# Substitutions in a minibinder against a Lysinibacillus DUF7669 protein

The target is a DUF7669 domain-containing protein from Lysinibacillus.

Target sequence: MLTEKKKCRDELLIAFKNLISSKGKNEFSIQEIKDYMLRNGASSSEKTIEIHIRYRCCANAEKRYHTKNYDDLIMLENGLYTLNTK

Starting binder sequence: SPEEARQVAESRAMITQLNVVLSQLEDLIEKYSKKKSKRGKDILAILLKLYFLVDDLIDDNIQIANGNFKGANQILKDSNETKIEAQKVIAAVQ

The two are predicted to dock like this:
């Protein structure tokens, strides 16, 4: 039986919440998020993680890039990402 | 059952094939993410739509391979059709 594989979105949300708890802030670069996820055994590739941060899971990404409108993250003007906890 | 054994075998083969397609789409998404033209942005949107369909179908095939046969024949059919469409797009934009 194949090992159960977590979806990238689910891994991303867990990782972001852990980062917030660990660092005491809610804004991170894509690189900070990718590094954390990969160091902590993420099953998703670096490219998959970045595609999810930039496009699939970003509420203010352009609509034509979304296949589903996930509003998990918001890209700030400075290029950092914040978890939408509302 | 023999039908379930076939579905497991086919889903495992499909996972391999879809992962190849997914990797090819990742490379093209990186390339087209740098394009500023309307055509380049339109192509990026097509690539991302296919990427997420393929990614979701990989997950569906993993479920079949792990013994969840609900909707397995439709998932295998959709996987093959999406693979073929993605291969056409990849060839057209390389």
């Amino acid at each position: 039986m194949l090992t159960e594989k977590k979806k990238c979105r689910d891994e991303l949300l867990i990782a972001f919440k852990n980062l917030i708890s660990s660092k005491g802030k809610n804004e991170f670069s894509i690189q900070e998020i990718k590094d954390y996820m990969l160091r902590n055994g993420a099953s998703s590739s670096e490219k998959t993680i970045e595609i999810h941060i930039r496009y699939r899971c970003c509420a203010n990404a352009e609509k034509r890039y979304h296949t589903k409108n996930y509003d998990d993250l918001i890209m700030l003007e400075n290029g950092l990402y914040t978890l939408n906890t509302k | 059952s023999p039908e379930e054994a076939r579905q497991v075998a086919e889903s495992r083969a499909m996972i391999t094939q879809l992962n190849v397609v997914l990797s090819q789409l990742e490379d093209l998404i990186e390339k087209y993410s740098k394009k500023k033209s309307k055509r380049g942005k339109d192509i990026l949107a097509i690539l991302l739509k296919l990427y997420f369909l393929v990614d979701d179908l990989i997950d569906d095939n993993i479920q079949i391979a792990n013994g969840n046969f609900k909707g397995a024949n439709q998932i295998l059919k959709d996987s093959n059709e999406t693979k073929i469409e993605a291969q056409k797009v990849i060839a057209a934009v390389q």

All structures and binding effects described here come from computation, not measurement.

## Trial 1: Y51R

The starting design is the first parent, a role that passes on only when a variant outranks it. Y51R replaces Tyr51 in binder helix 2, which hydrogen-bonds to target Thr48 and rests against target Ile51. Predicted binding is greatly reduced, and the variant cannot be placed reliably. Losing the ring and adding positive charge near target Lys47 may both contribute.

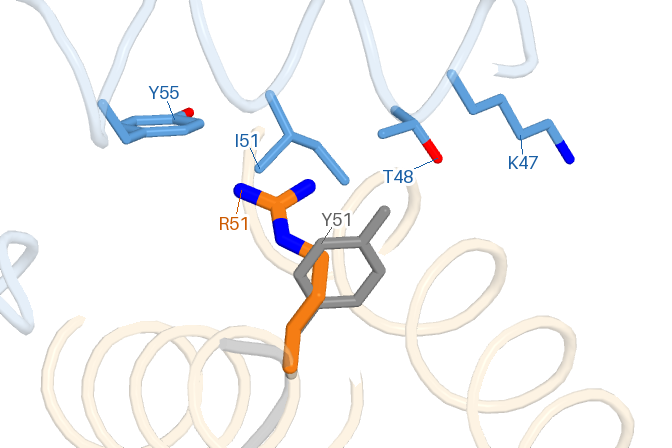
Y51R overlaid on the parent's pose, with the old side chain gray, the new one orange, and target Lys47, Thr48, Ile51 and Tyr55 blue. Dashes in these pictures mark polar contacts in a single prediction; some don't hold up in repeat predictions, and the text doesn't count them.

## Trial 2: L44H

Leu44, in binder helix 2, lies against target Tyr65. With histidine here, predicted binding is essentially unchanged, and the parent stays. His44 leans on target Tyr55 instead, so one aromatic contact may compensate for the other.

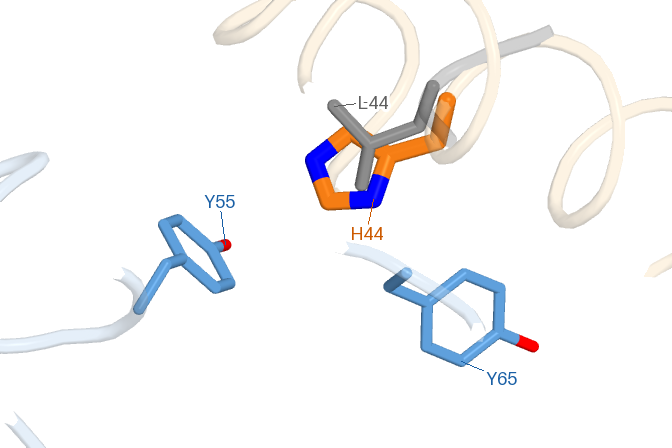
L44H beside target Tyr55 and Tyr65.

## Trial 3: L48P

L48P removes a helix 2 leucine that nestles against target Tyr55 and Tyr65. The variant ranks lower and is dropped. No dependable binding arrangement emerges, probably because proline offers less nonpolar surface and disrupts helical hydrogen bonding.

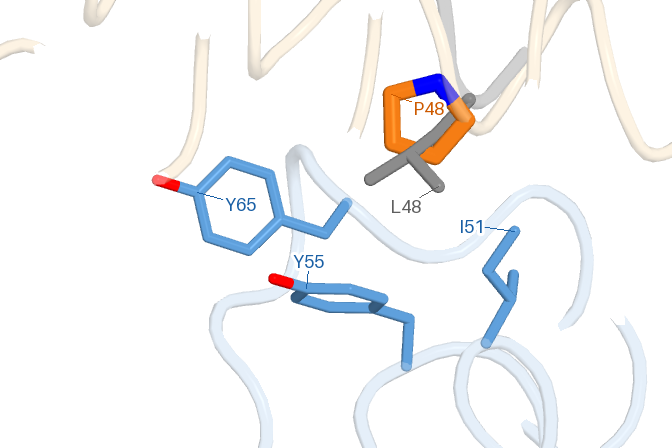
L48P overlaid on the parent's pose, with target Ile51, Tyr55 and Tyr65.

## Trial 4: A45S/D59N

In binder helix 2, Ala45 contacts target Arg64 and Tyr65, while Asp59 grazes target Lys7. A45S/D59N has a neutral predicted effect and is not kept. Ser45 hydrogen-bonds to the backbone of target Arg64 and still meets Tyr65; Asn59 skims target Lys5 and Lys7. The new bond may merely replace one with water.

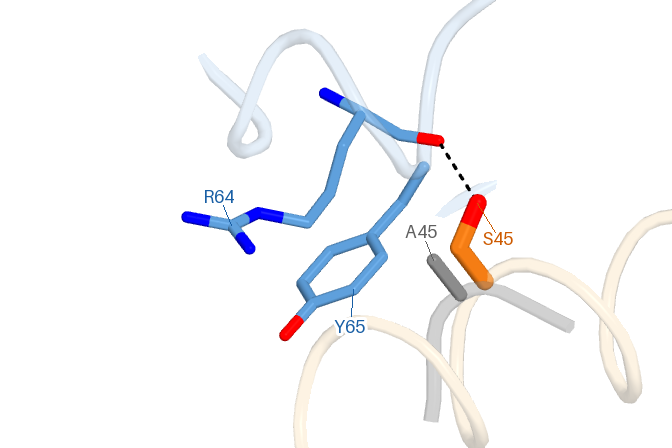
A45S with target Arg64 and Tyr65.

## Trial 5: E10K/A65V

These substitutions alter Glu10 in helix 1, which has no lasting target contact, and Ala65 in helix 2, which just reaches target Leu2. The variant ranks level with the parent, which remains. Lys10 stays free, while Val65 packs against target Leu2, apparently too peripheral a gain to matter.

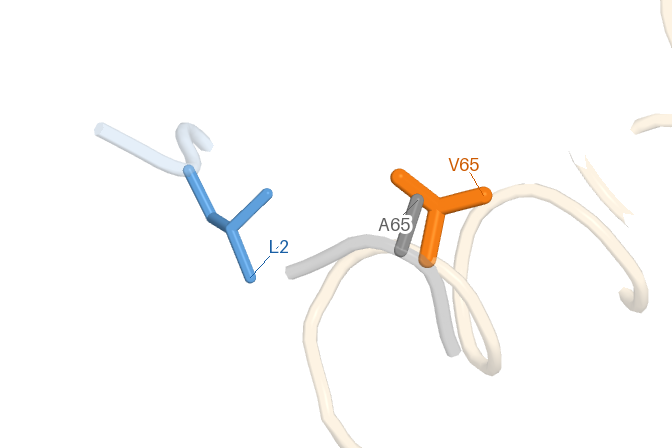
A65V next to target Leu2.

## Trial 6: K41Y/L48V

Binder Lys41, in helix 2, brushes target Arg64 and Tyr65, and Leu48 sits against target Tyr55 and Tyr65. K41Y/L48V leaves predicted binding about the same and is set aside. Both new residues keep the old contacts, suggesting that a smaller aliphatic group suffices at position 48.

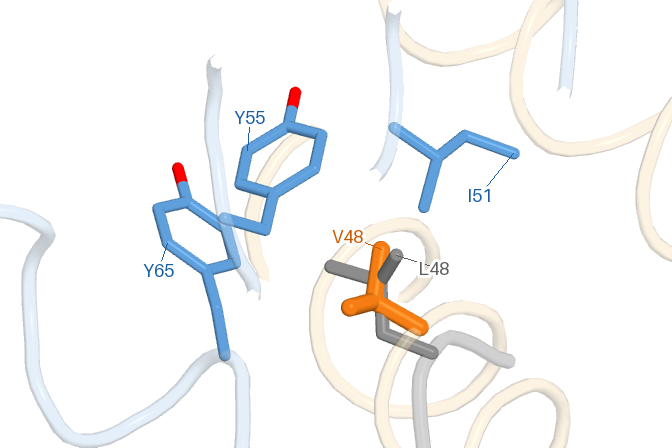
L48V with target Ile51, Tyr55 and Tyr65.

## Trial 7: L48Q

L48Q puts a polar amide where leucine meets target Tyr55 and Tyr65. The modelled interface deteriorates, so leucine stays. Gln48 contacts target Ile51 and Tyr65, and the binder shifts. Its Glu26 and Asp27 lose target Lys47, and its Ile29 loses target Ile51, although Glu26 gains target Ser45 and binder Ser33 reaches Lys47. Glutamine seems poorly suited to this largely nonpolar patch.

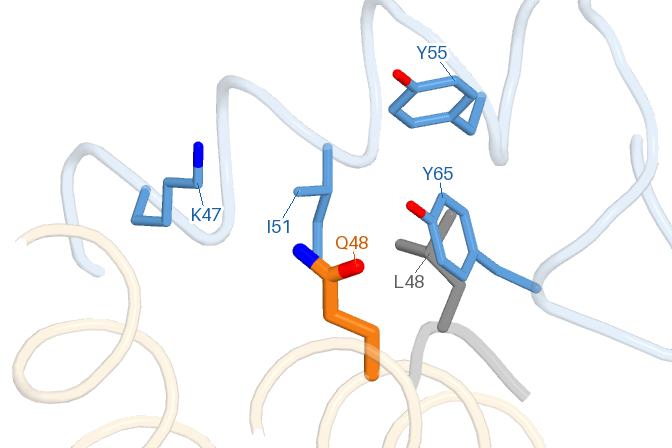
L48Q with target Lys47, Ile51, Tyr55 and Tyr65.

## Trial 8: K49L

Leucine replaces helix 2 Lys49, which only glances off target Thr67. Predicted binding is unchanged, as is the parent. Leu49 makes the same faint contact, probably burying little of its nonpolar surface.

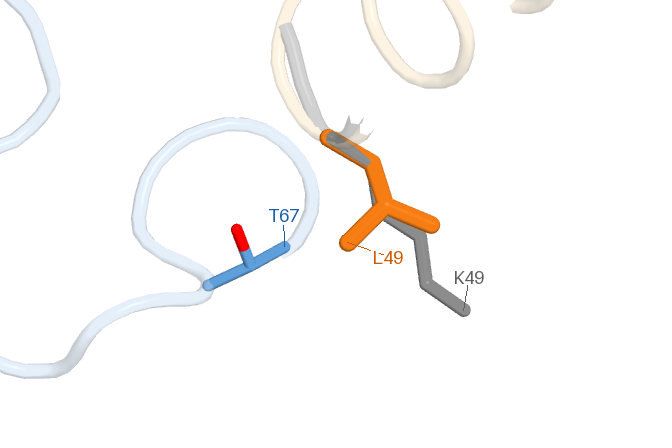
K49L near target Thr67.

## Trial 9: L48Y

L48Y presents an aromatic ring to target Tyr55 and Tyr65, the partners of binder Leu48. By the model, this variant is less likely to bind, and it is discarded. Its placement is uncertain. Since leucine and valine both fit, tyrosine may be too bulky.

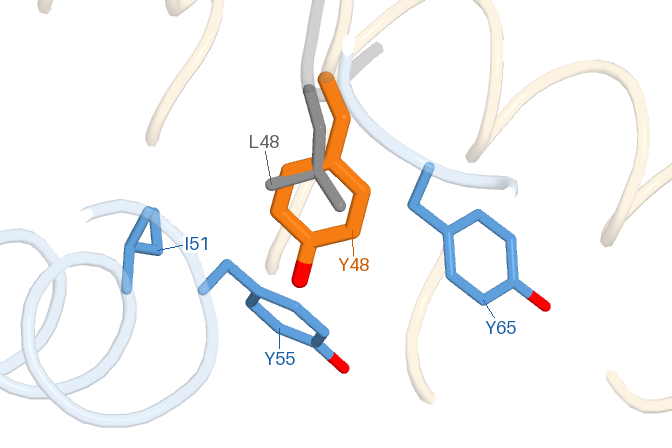
L48Y with target Ile51, Tyr55 and Tyr65.

## Trial 10: E10K/T82I

Neither Glu10 in binder helix 1 nor Thr82 in helix 3 consistently touches the target. E10K/T82I ranks about the same and is not adopted. The replacements also stay clear of the interface, which likely explains the result.

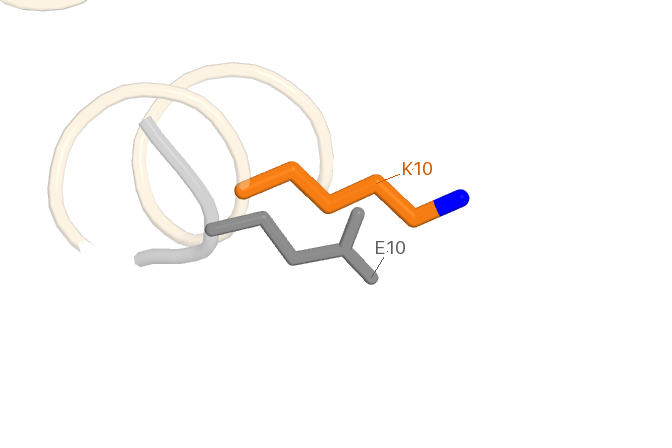
E10K, with no target residue close enough to draw.

## Trial 11: A65I/N66M

In binder helix 2, Ala65 grazes target Leu2, and Asn66 hydrogen-bonds to that residue's backbone. The predicted effect of A65I/N66M is neutral, leaving the parent in place. Ile65 has no stable partner, and Met66 only brushes target Leu2 and Thr3, so the hydrogen bond appears dispensable.

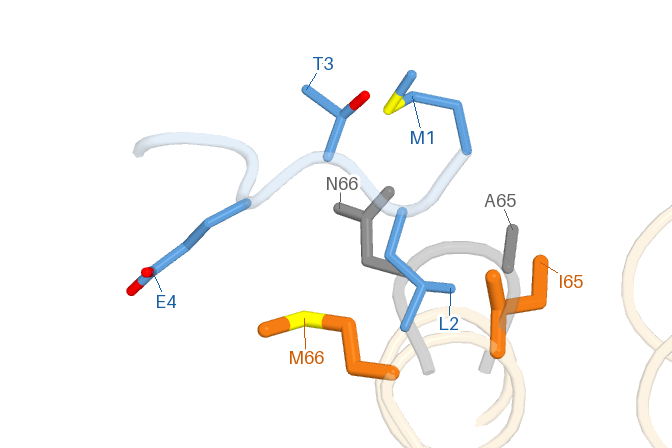
A65I/N66M with target Met1, Leu2, Thr3 and Glu4.

## Trial 12: D42Y

D42Y removes a helix 2 aspartate that forms a salt bridge with target Arg64. Predicted binding holds steady, and the parent is retained. Tyr42 scarcely reaches that arginine, and binder Leu44 loses target Tyr65. The bridge may be worth little, as is common where water competes for charges.

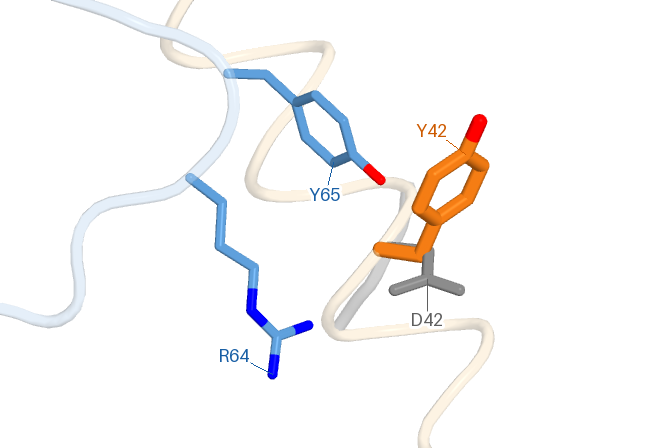
D42Y beside target Arg64 and Tyr65.

## Trial 13: K49P

Proline takes the place of binder Lys49, a marginal neighbor of target Thr67. The variant ranks alongside the parent without replacing it. Pro49 rests on target Tyr65. Proline usually strains a helix, and the contacts do not explain this tolerance.

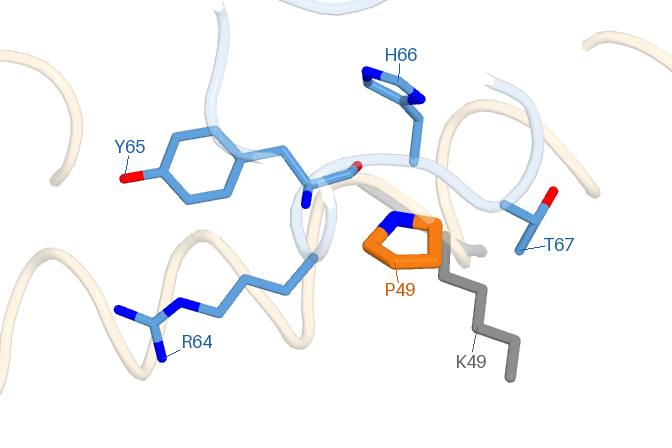
K49P with target Arg64, Tyr65, His66 and Thr67.

## Trial 14: E30Q

E30Q neutralizes helix 1 Glu30, a salt-bridge partner of target Lys47. Predicted binding is effectively unchanged, and glutamate stays. Gln30 makes only slight contact with the lysine. Binder Asp27 also pairs with it, perhaps making the lost bridge redundant.

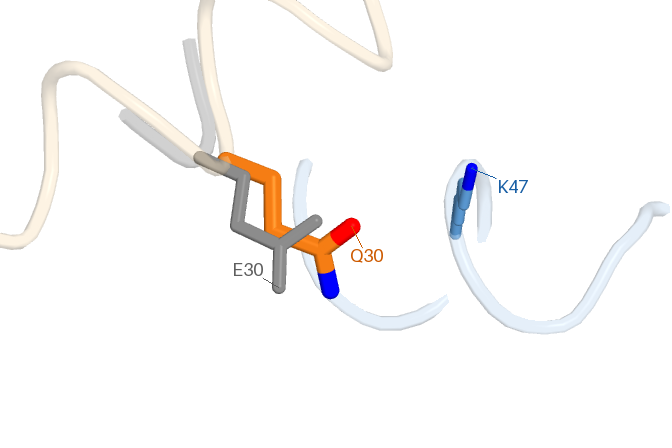
E30Q near target Lys47.

## Trial 15: D59Y/I62Y

Tyrosines replace two helix 2 residues: Asp59, which grazes target Lys7, and Ile62, which lies against target Lys5. Predicted binding is greatly improved, and the variant becomes the parent.

Tyr59 lies along target Lys5, Lys6 and Lys7, while Tyr62 covers target Leu2 and Lys5. Aromatic rings can pack against lysine's hydrocarbon stem and attract its charged tip. This plausibly outweighs the lost salt bridges from binder Glu30 to target Lys47 and from binder Asp55 to target Arg56. Neither substitution is tested alone, so the gain belongs to the pair.

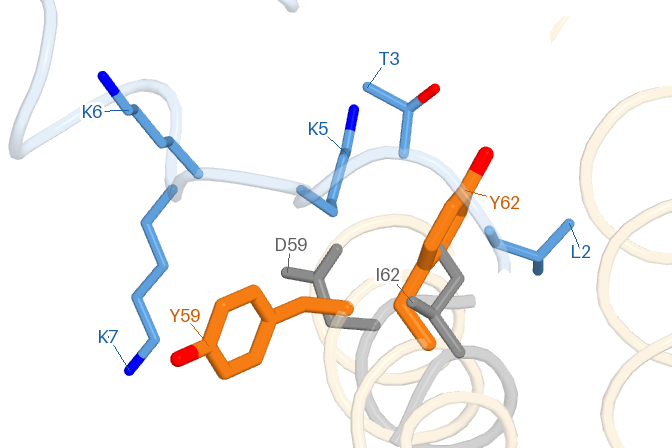
D59Y/I62Y with target Leu2, Thr3, Lys5, Lys6 and Lys7.

## Trial 16: Y51H

Y51H shrinks the binder ring that contacts target Ile51 and removes its hydrogen bond to target Thr48. The modelled interface improves markedly, and this variant takes over as parent.

His51 packs against both residues. Binder Glu26 gains a hydrogen bond to the backbone of target Thr48 and a contact with target Ile51. Meanwhile, binder Phe52 leaves target Ile51 and His52, and binder Ala65 leaves target Leu2. A compact, mostly neutral ring may let helix 1 settle better while preserving packing that arginine could not.

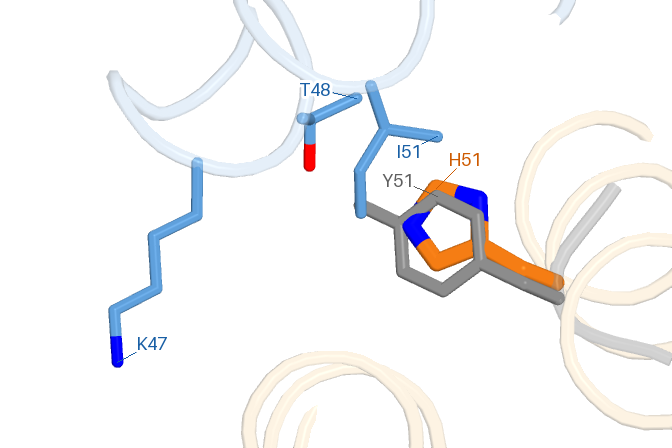
Y51H with target Lys47, Thr48 and Ile51.

## Trial 17: K41E/D42Y

Binder Lys41 lightly touches target Glu62, Arg64 and Tyr65, and Asp42 pairs with that arginine. K41E/D42Y makes no appreciable predicted difference and is not carried forward. Glu41 packs against target Arg64 and Tyr65 and takes over the salt bridge, but approaches the like charge of target Glu62. Tyr42 skims target Tyr65. Binder Asp55 gains a hydrogen bond to target His52, while binder Ala45 loses target Arg64. Gains and losses seem to cancel.

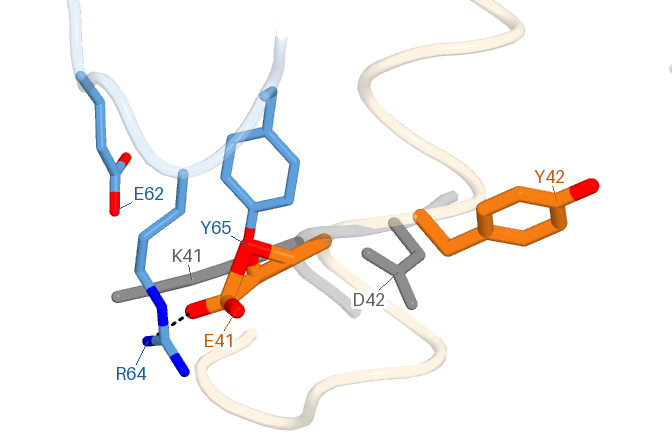
K41E/D42Y with target Glu62, Arg64 and Tyr65.

## Trial 18: L44P/D55R

In binder helix 2, Leu44 contacts target Tyr65, and Asp55 again forms a salt bridge with target Arg56 in this parent. L44P/D55R ranks far lower and is rejected.

Pro44 loses steady contact, and Arg55 turns to target Glu4, Ser44 and Thr48. Binder Glu26 trades target Ile51 for Ser45 and Thr48. Binder Asp42 and Ala45 release target Arg64, which bonds to the backbone of binder Lys41. Helix distortion, repulsion from target Arg56, or both could be responsible.

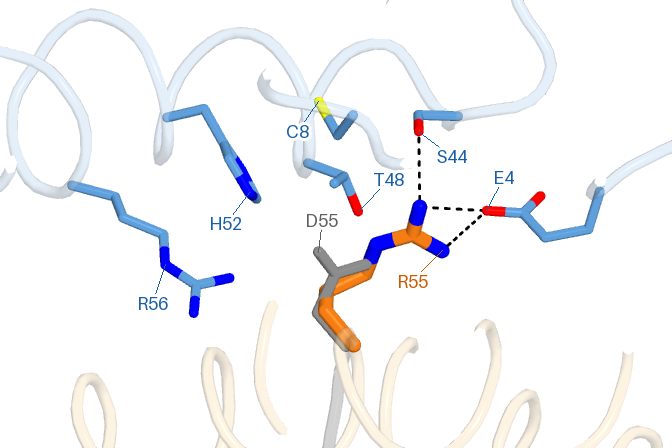
D55R with target Glu4, Cys8, Ser44, Thr48, His52 and Arg56.

## Trial 19: R12K/E85K

Lysines replace helix 1 Arg12, which rests on target Leu2, and helix 3 Glu85, which lacks a regular target partner. Predicted binding is unchanged, so the parent stands. Lys12 keeps the contact, probably through its similar hydrocarbon stem, and Lys85 remains outside the interface.

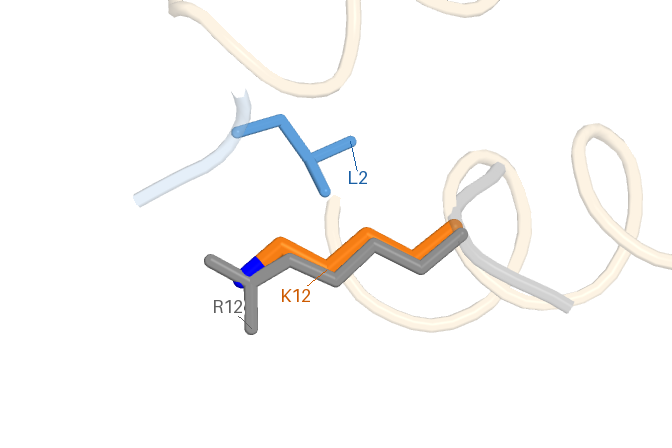
R12K beside target Leu2.

## The highest-ranked design

The best design carries Y51H/D59Y/I62Y. It ranks far above the start, and its interface is predicted with confidence.

Final sequence: SPEEARQVAESRAMITQLNVVLSQLEDLIEKYSKKKSKRGKDILAILLKLHFLVDDLIYDNYQIANGNFKGANQILKDSNETKIEAQKVIAAVQ

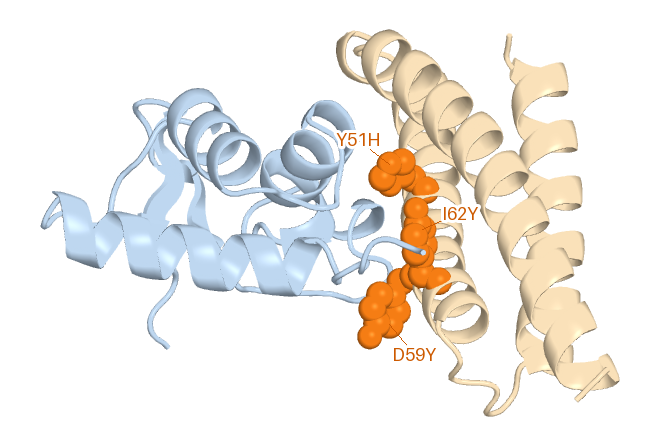
The final complex, with the target pale blue, the binder pale orange and side chains that differ from the start as orange spheres.

## What this target wants from a binder

The predictions favor tyrosines together at binder positions 59 and 62, against the target's lysine-rich loop, and a compact histidine ring at 51, against target Thr48 and Ile51. At binder position 48 they favor an aliphatic residue, leucine or valine, facing target Tyr55 and Tyr65. Binder Ile29, Leu44, Ala45 and Phe52 extend this packing.

Acidic binder residues complete the modelled interface: Glu26 hydrogen-bonds to target Thr48, Asp27 pairs with target Lys47, and Asp55 and Asp56 pair with target Arg56. Their individual worth is untested, whereas the charges at binder positions 30 and 42 each appear expendable.

The predictions argue against arginine at binder position 51, against proline, glutamine or tyrosine at 48, and against combining proline at 44 with arginine at 55.